The target is the B5 domain of the phenylalanine--tRNA ligase beta subunit from Xylella fastidiosa.

Target sequence: PAPASILLRRTRIARLLGIVIDDAEVERILQALGMQVTTQAEGWRVVAPSRRFDIAIEEDLIEELVRIRGYEHLPT

Starting binder: SLPFLYNVAIKDRVSKIGGKEAKELLKKLHEIVLTYIDYGELYEELIEILEKIEKFVIESGDKNAEEILRYIRGFMRYLRENQ

Backbone model:
Amino acid sequence: PAPASILLRRTRIARLLGIVIDDAEVERILQALGMQVTTQAEGWRVVAPSRRFDIAIEEDLIEELVRIRGYEHLPT
Amino acid sequence: SLPFLYNVAIKDRVSKIGGKEAKELLKKLHEIVLTYIDYGELYEELIEILEKIEKFVIESGDKNAEEILRYIRGFMRYLRENQ
Repeated sequence: PAPASILLRRTRIARLLGIVIDDAEVERILQALGMQVTTQAEGWRVVAPSRRFDIAIEEDLIEELVRIRGYEHLPT
Repeated sequence: SLPFLYNVAIKDRVSKIGGKEAKELLKKLHEIVLTYIDYGELYEELIEILEKIEKFVIESGDKNAEEILRYIRGFMRYLRENQ
């Protein structure tokens, strides 16, 4: 069976990250990671490369956004 | 929210240490953090899993342990201050 398509919602991104990421930036990051990205009203339908067994749910995609954008500014 | 960012920073680094224990700990962290963010529940469980990951990192002897521990300890500090 093909890898599942995941609905990535703008509202979930904002909820988890506390910020809004521009649509173009979200699309650019996911496409650079090799994902198929289709625009939806709520956000995007995303299919990860079959080799990414670690990407199964919406939150996994949001983790990738954070990893690429960086987290060096976190208080430690 | 800062909890999710801390979660990603920790998982990204601890996953590189690898091993069965790391994978199990990170899976639990993932579930607990999302519940905490979404429902404001499981504060104690979140502290407990972070303490277990801290111990794992210390015992691993990983070359990046100091950096990883700063994120883990920073997250616990944030949680205690924002309870």

All structures and binding outcomes described here are computed predictions, not measurements.

Q: The first round makes L34H/G74F in the starting binder. How does the variant compare with this parent?

A: It ranks far lower. In the parent, Leu34 on helix 2 rests against target Leu16 and Glu59, while Gly74 on helix 4 grazes target Pro75 and Thr76. A polar ring at 34 or added bulk at 74 could spoil the fit, but the model cannot place the variant reliably, so the cause is unclear.

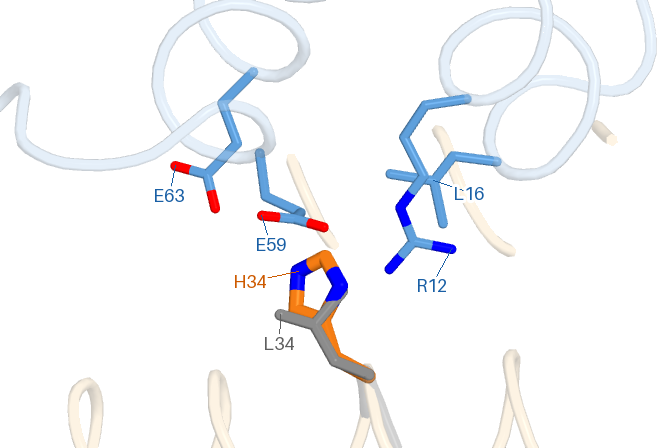
L34H, overlaid on the parent's pose, with the old side chain gray, the new one orange, and target Arg12, Leu16, Glu59 and Glu63 blue. Here and below, any dashes link polar atoms that lie close in one sampled model; the description keeps to bonds found in a majority of the models.

Q: What does Y6N do in helix 1?

A: It brings a large predicted loss. Binder Tyr6 lies against target Leu74 and Pro75 and hydrogen-bonds to the Pro75 backbone, whereas the shorter Asn6 holds no lasting contact. Binder Ser1, Phe4 and Ala9 also lose contacts, suggesting that the ring helps seat the whole helix.

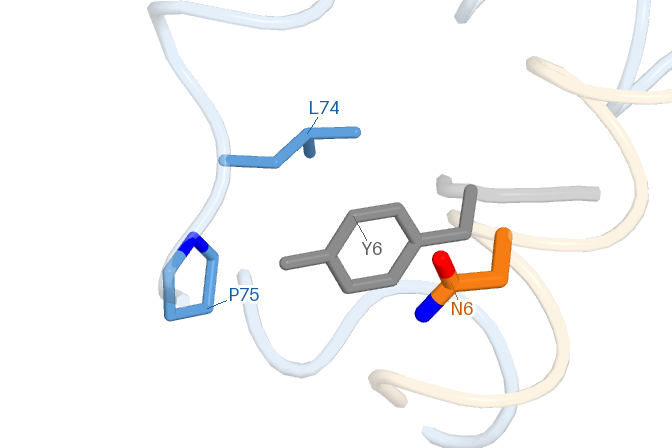
Y6N beside target Leu74 and Pro75.

Q: How does L2K/R77K fare?

A: It ranks about level, and the parent stays. Binder position 2 only skims the target as either residue. Lys77 gives up the hydrogen bond from Arg77 to the backbone of target Thr76, so that bond appears dispensable.

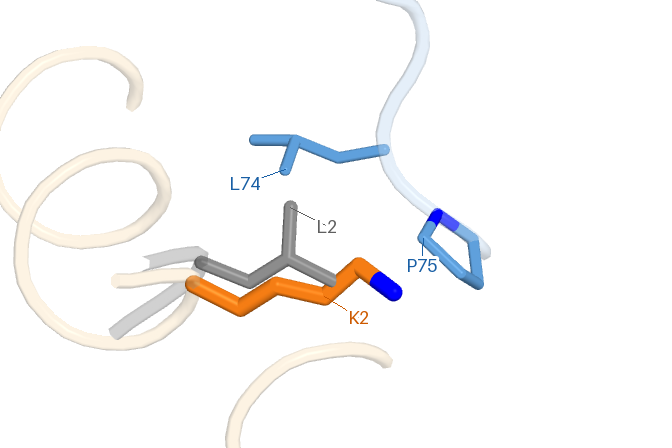
L2K near target Leu74 and Pro75.

Q: What follows from A9S/Y71R?

A: Predicted affinity is lower. Binder Ser9 meets target Tyr71 as alanine did. The binder's own Tyr71, on helix 4, lies against target Leu74 and Thr76, while its replacement makes only glancing contact. Lost aromatic packing is a plausible cause, though the changes are not separated.

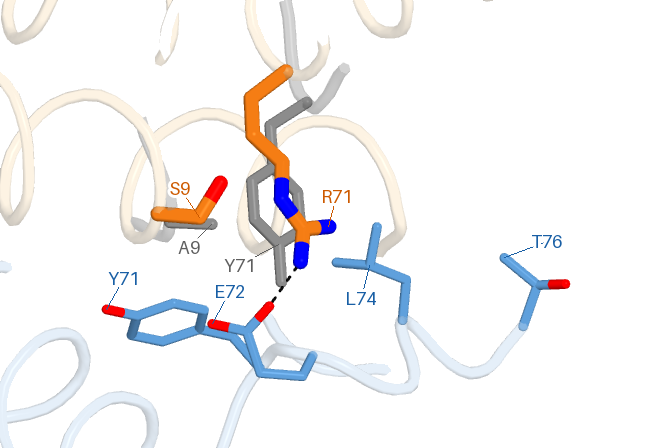
A9S/Y71R with target Tyr71, Glu72, Leu74 and Thr76.

Q: Where does L34V/D38S, in helix 2, leave the design?

A: It is much less likely to bind, by the model. The parent's Asp38 forms salt bridges with target Arg12 and Arg15, which neutral serine cannot replace, and valine has less reach than Leu34 toward target Leu16. With no dependable pose for the variant, these explanations remain inferences.

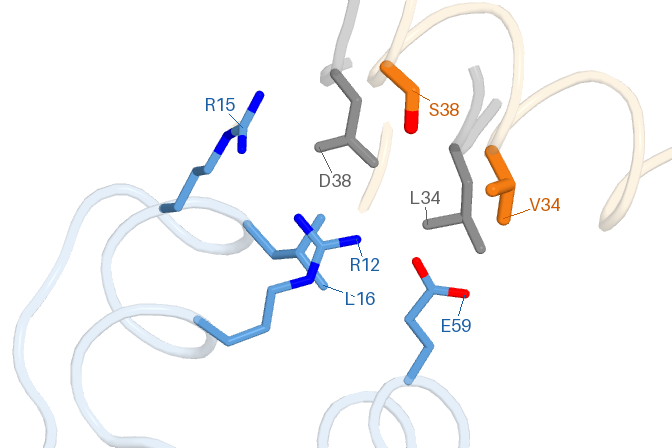
L34V/D38S with target Arg12, Arg15, Leu16 and Glu59.

Q: What is the effect of R70H/Y71L in helix 4?

A: The variant is a poorer predicted binder. Binder Arg70 leans on target Thr76, and binder Tyr71 on Leu74 and Thr76, but both replacements merely brush those partners. This again hints that the tyrosine is useful, without isolating it.

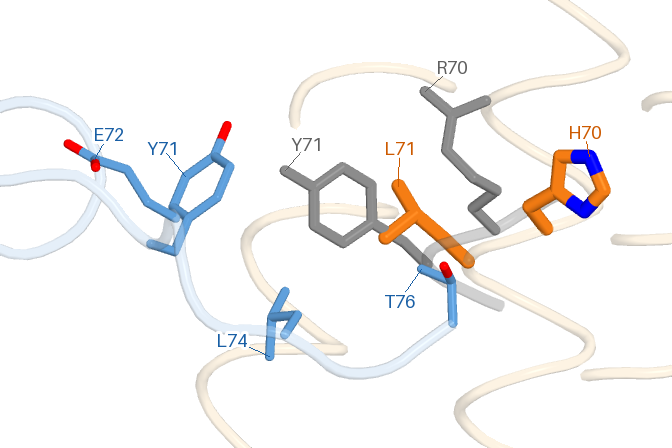
R70H/Y71L near target Tyr71, Glu72, Leu74 and Thr76.

Q: How does A9E in helix 1 compare with the parent?

A: Predicted affinity is far lower, and no reliable complex emerges. Binder Ala9 sits against the ring of target Tyr71. Serine kept that contact, but glutamate probably brings too much length and charge for the space.

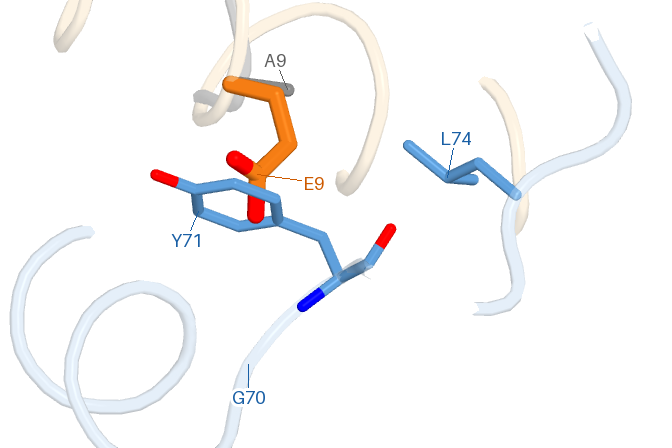
A9E, overlaid on the parent's pose, with target Gly70, Tyr71 and Leu74.

Q: What happens with K11Q in helix 1?

A: This is a predicted gain, and the variant becomes the parent. Binder Gln11 still lies against target Glu63 but lacks the lysine's salt bridge. Binder His30 switches its hydrogen bond from target Glu63 to Asp60, and binder Val8 trades target Tyr71 for Arg67. A small resettling may outweigh the lost charge pair, though the contacts give no clear explanation.

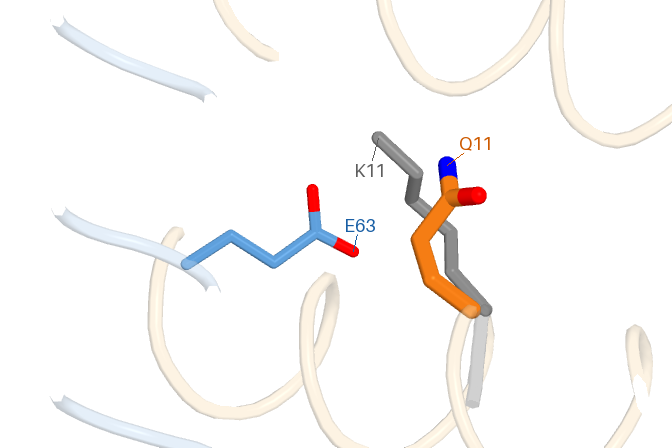
K11Q beside target Glu63.

Q: What does H30R/L34V do in helix 2?

A: The design ranks higher, and both changes are carried forward. Where His30 hydrogen-bonded to target Asp60, Arg30 forms salt bridges with Asp60 and Glu63 and lies along Glu59 and Glu63. Binder Val34 only grazes the target, while binder Ile37 regains contact with target Leu16. A long, positive side chain suits this acidic patch, but the gain belongs to the pair.

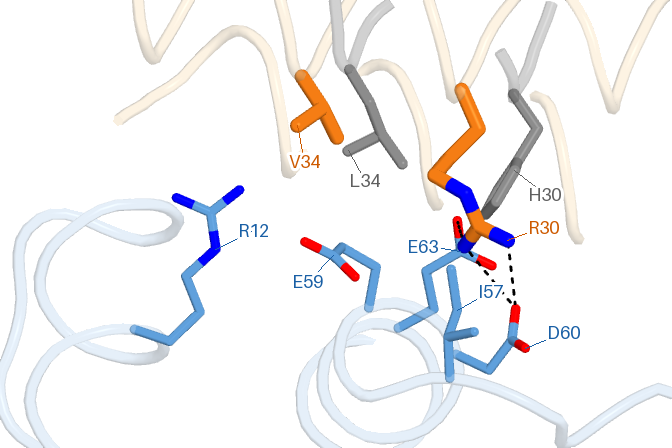
H30R/L34V with target Arg12, Ile57, Glu59, Asp60 and Glu63.

Q: How does the charge reversal R70E fare?

A: Predicted affinity is essentially unchanged, so the parent is kept. Binder Glu70 settles against target Thr76, which Arg70 now hardly reaches. Charge seems to matter little at this edge of the interface.

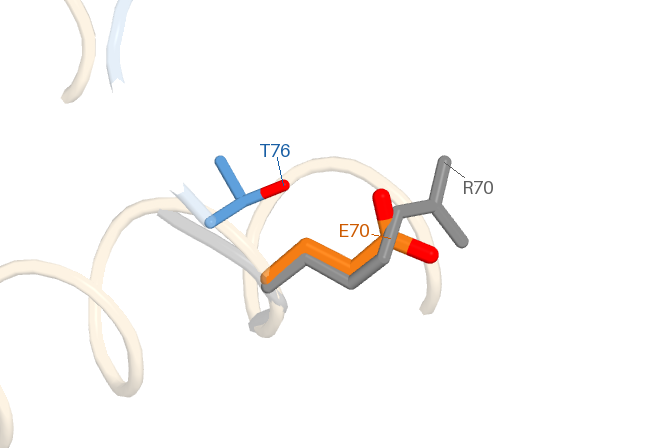
R70E beside target Thr76.

Q: What comes of V34L/I53L?

A: It is a predicted loss. Binder Leu34 restores packing against target Leu16 and Glu59, but binder Asn7 loses a hydrogen bond to target Glu63. Position 53, on binder helix 3, has no stable target contact as either residue. The added packing does not carry the pair, and this round cannot say which change is responsible.

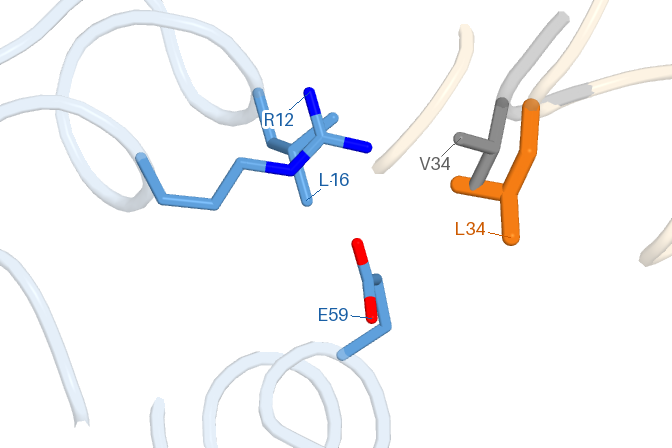
V34L with target Arg12, Leu16 and Glu59.

Q: How does the design respond to F4Y/D12Q in helix 1?

A: It becomes a much poorer predicted binder. Binder Phe4 nestles among target Leu16, Leu17, Ile62, Glu63 and Val66, and Tyr4 keeps these neighbours while adding a hydrogen bond to the Glu59 backbone. Binder Gln12, like Asp12, contacts target Arg67 and Tyr71. The contacts explain little, but burying a hydroxyl in a largely nonpolar pocket or removing a negative charge beside Arg67 could be costly.

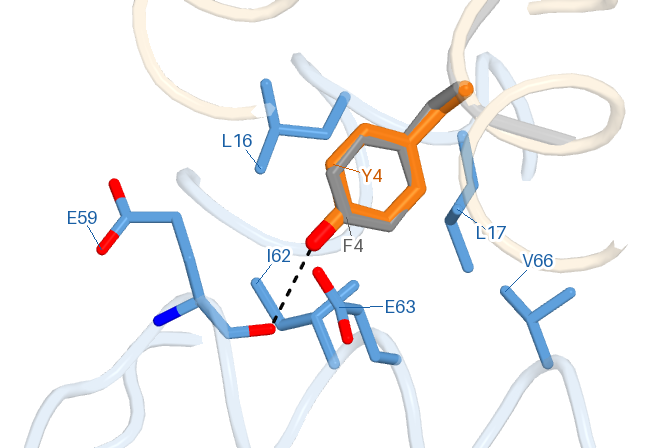
F4Y among target Leu16, Leu17, Glu59, Ile62, Glu63 and Val66.

Q: Where does S1I/V34D rank?

A: It ranks far below the parent. Binder Ser1 hydrogen-bonds with the backbone of target Leu16 and Leu17, whereas Ile1 only skims that stretch. Binder Asp34 makes no lasting contact and may be repelled by target Glu59. Either change could account for the drop.

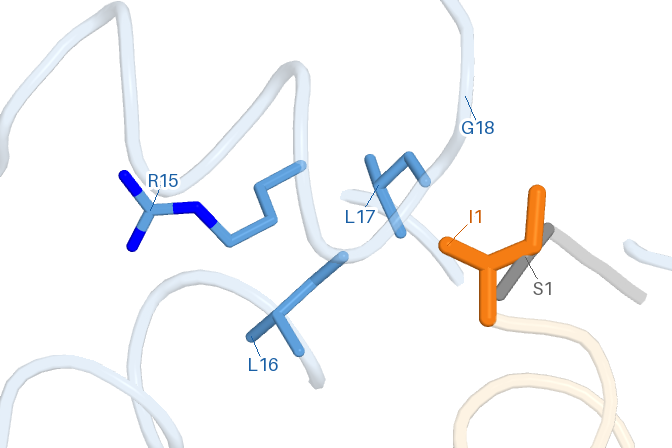
S1I near target Arg15, Leu16, Leu17 and Gly18.

Q: What does I53L do alone?

A: The variant is less likely to bind, by the model. Neither residue steadily contacts the target, so the effect may arise from packing within the binder. This change could also explain the V34L/I53L result, which therefore says little against Leu34.

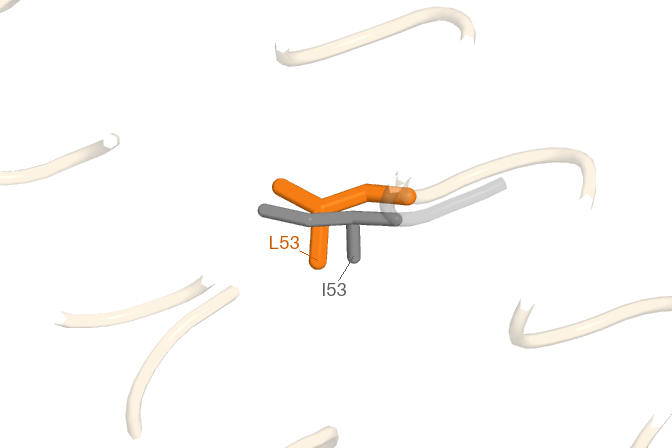
I53L in the binder, with no target residue close enough to draw.

Q: What is the result of R30M/Y39N in helix 2?

A: The ranking hardly moves, and the parent stays. Binder Met30 lacks the arginine's salt bridges but still lies against target Glu63, as binder Gln11 now does too. Position 39 only brushes target Arg15 either way. Packing by a long, flexible side chain may thus matter as much as charge at 30.

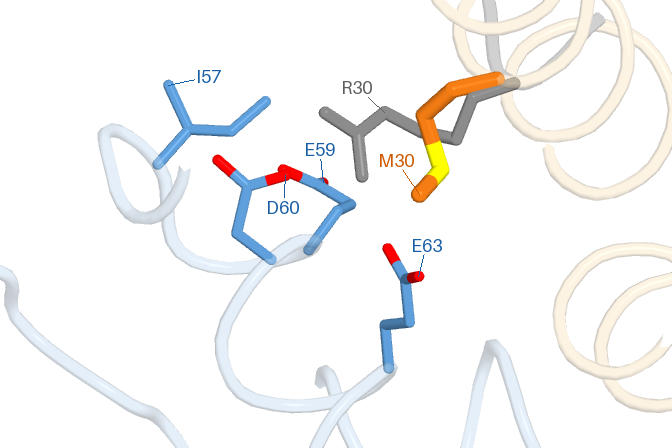
R30M with target Ile57, Glu59, Asp60 and Glu63.

Q: How does L5G/R30Y compare?

A: The predicted loss is large. Binder Leu5 fits against target Val66 and Leu74, and glycine removes that nonpolar side chain and may loosen helix 1. Binder Tyr30 hydrogen-bonds to target Asp60 but loses the arginine's packing and salt bridges. The two effects cannot be told apart.

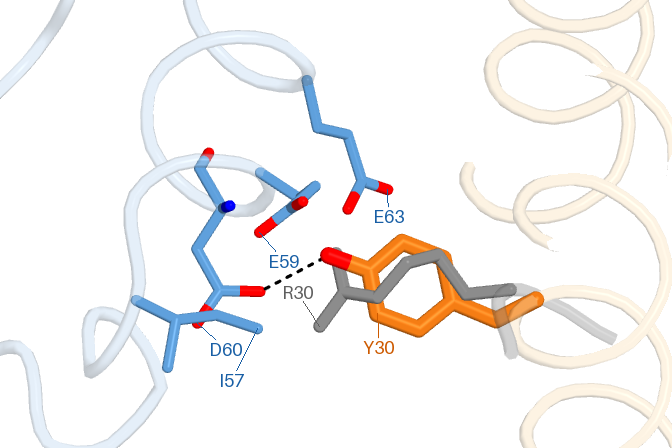
R30Y with target Ile57, Glu59, Asp60 and Glu63.

Q: What happens with V8L/R70L?

A: Predicted affinity is much lower. Binder Leu8 meets the same target residues as valine (Glu63, Val66, Arg67 and Tyr71), yet binder Phe4, Asn7 and Arg13 each lose contact with a partner. Position 70 stays at the margin. The larger residue at 8 may push helix 1 out of place, although it is not tested alone.

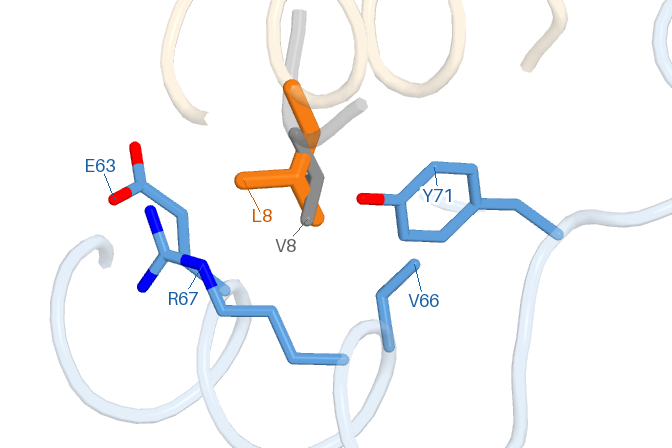
V8L among target Glu63, Val66, Arg67 and Tyr71.

Q: What does Q11K/R13K do in helix 1?

A: It gives a better predicted binder, and both changes are kept. Binder Lys11 restores the salt bridge to target Glu63, which Gln11 scarcely reaches in this parent. Binder Lys13 stays against target Tyr71 without the arginine's hydrogen bond. Since removing Lys11 helped earlier, either its value depends on the changes since made at 30 and 34, or Lys13 supplies the gain.

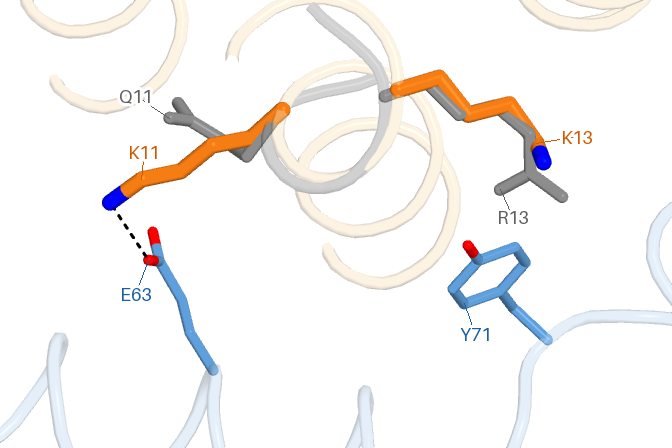
Q11K/R13K with target Glu63 and Tyr71.

That round yields the best design overall, which carries R13K/H30R/L34V, ranks far higher than the start and has a confidently predicted interface.

Final binder: SLPFLYNVAIKDKVSKIGGKEAKELLKKLREIVVTYIDYGELYEELIEILEKIEKFVIESGDKNAEEILRYIRGFMRYLRENQ

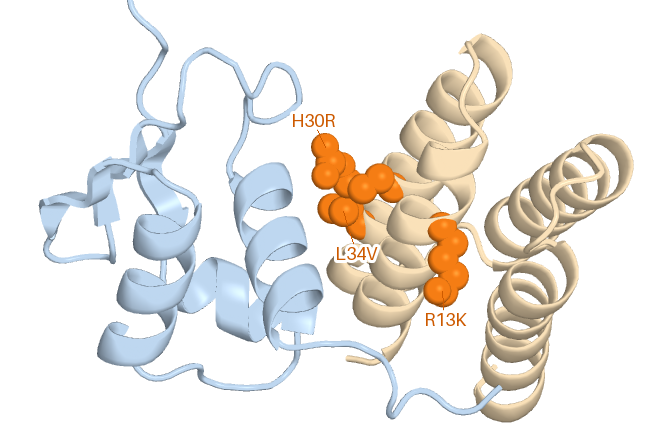
The final complex, with the target pale blue, the binder pale orange and the side chains that differ from the start as orange spheres.

Against this target, the predictions favor a binder whose helix 1 carries the nonpolar contacts: Phe4 in the pocket around target Leu16, Leu17, Ile62 and Val66, Leu5 and Tyr6 against target Leu74, and compact side chains at 8 and 9. Polar groups surround this core. Binder Ser1 bonds to the backbone of target Leu17, Asp12 meets target Arg67 and Tyr71, and Asp38 pairs with target Arg12 and Arg15. The target's acidic patch at Glu59, Asp60 and Glu63 suits a long, flexible residue at binder position 30, joined in the best design by Lys11. That design also sets Lys13 against target Tyr71, and its own Tyr71 against target Leu74 and Thr76.

The predictions most clearly disfavor asparagine at binder position 6, glutamate at 9 and leucine at 53, each tested alone. Paired changes also caution, less certainly, against tyrosine at 4, glycine at 5, extra bulk at 8, histidine or aspartate at 34, and replacing binder Ser1, Asp12, Asp38 or Tyr71. Binder positions 2, 39 and 77 appear more tolerant, and 70 accepts either charge.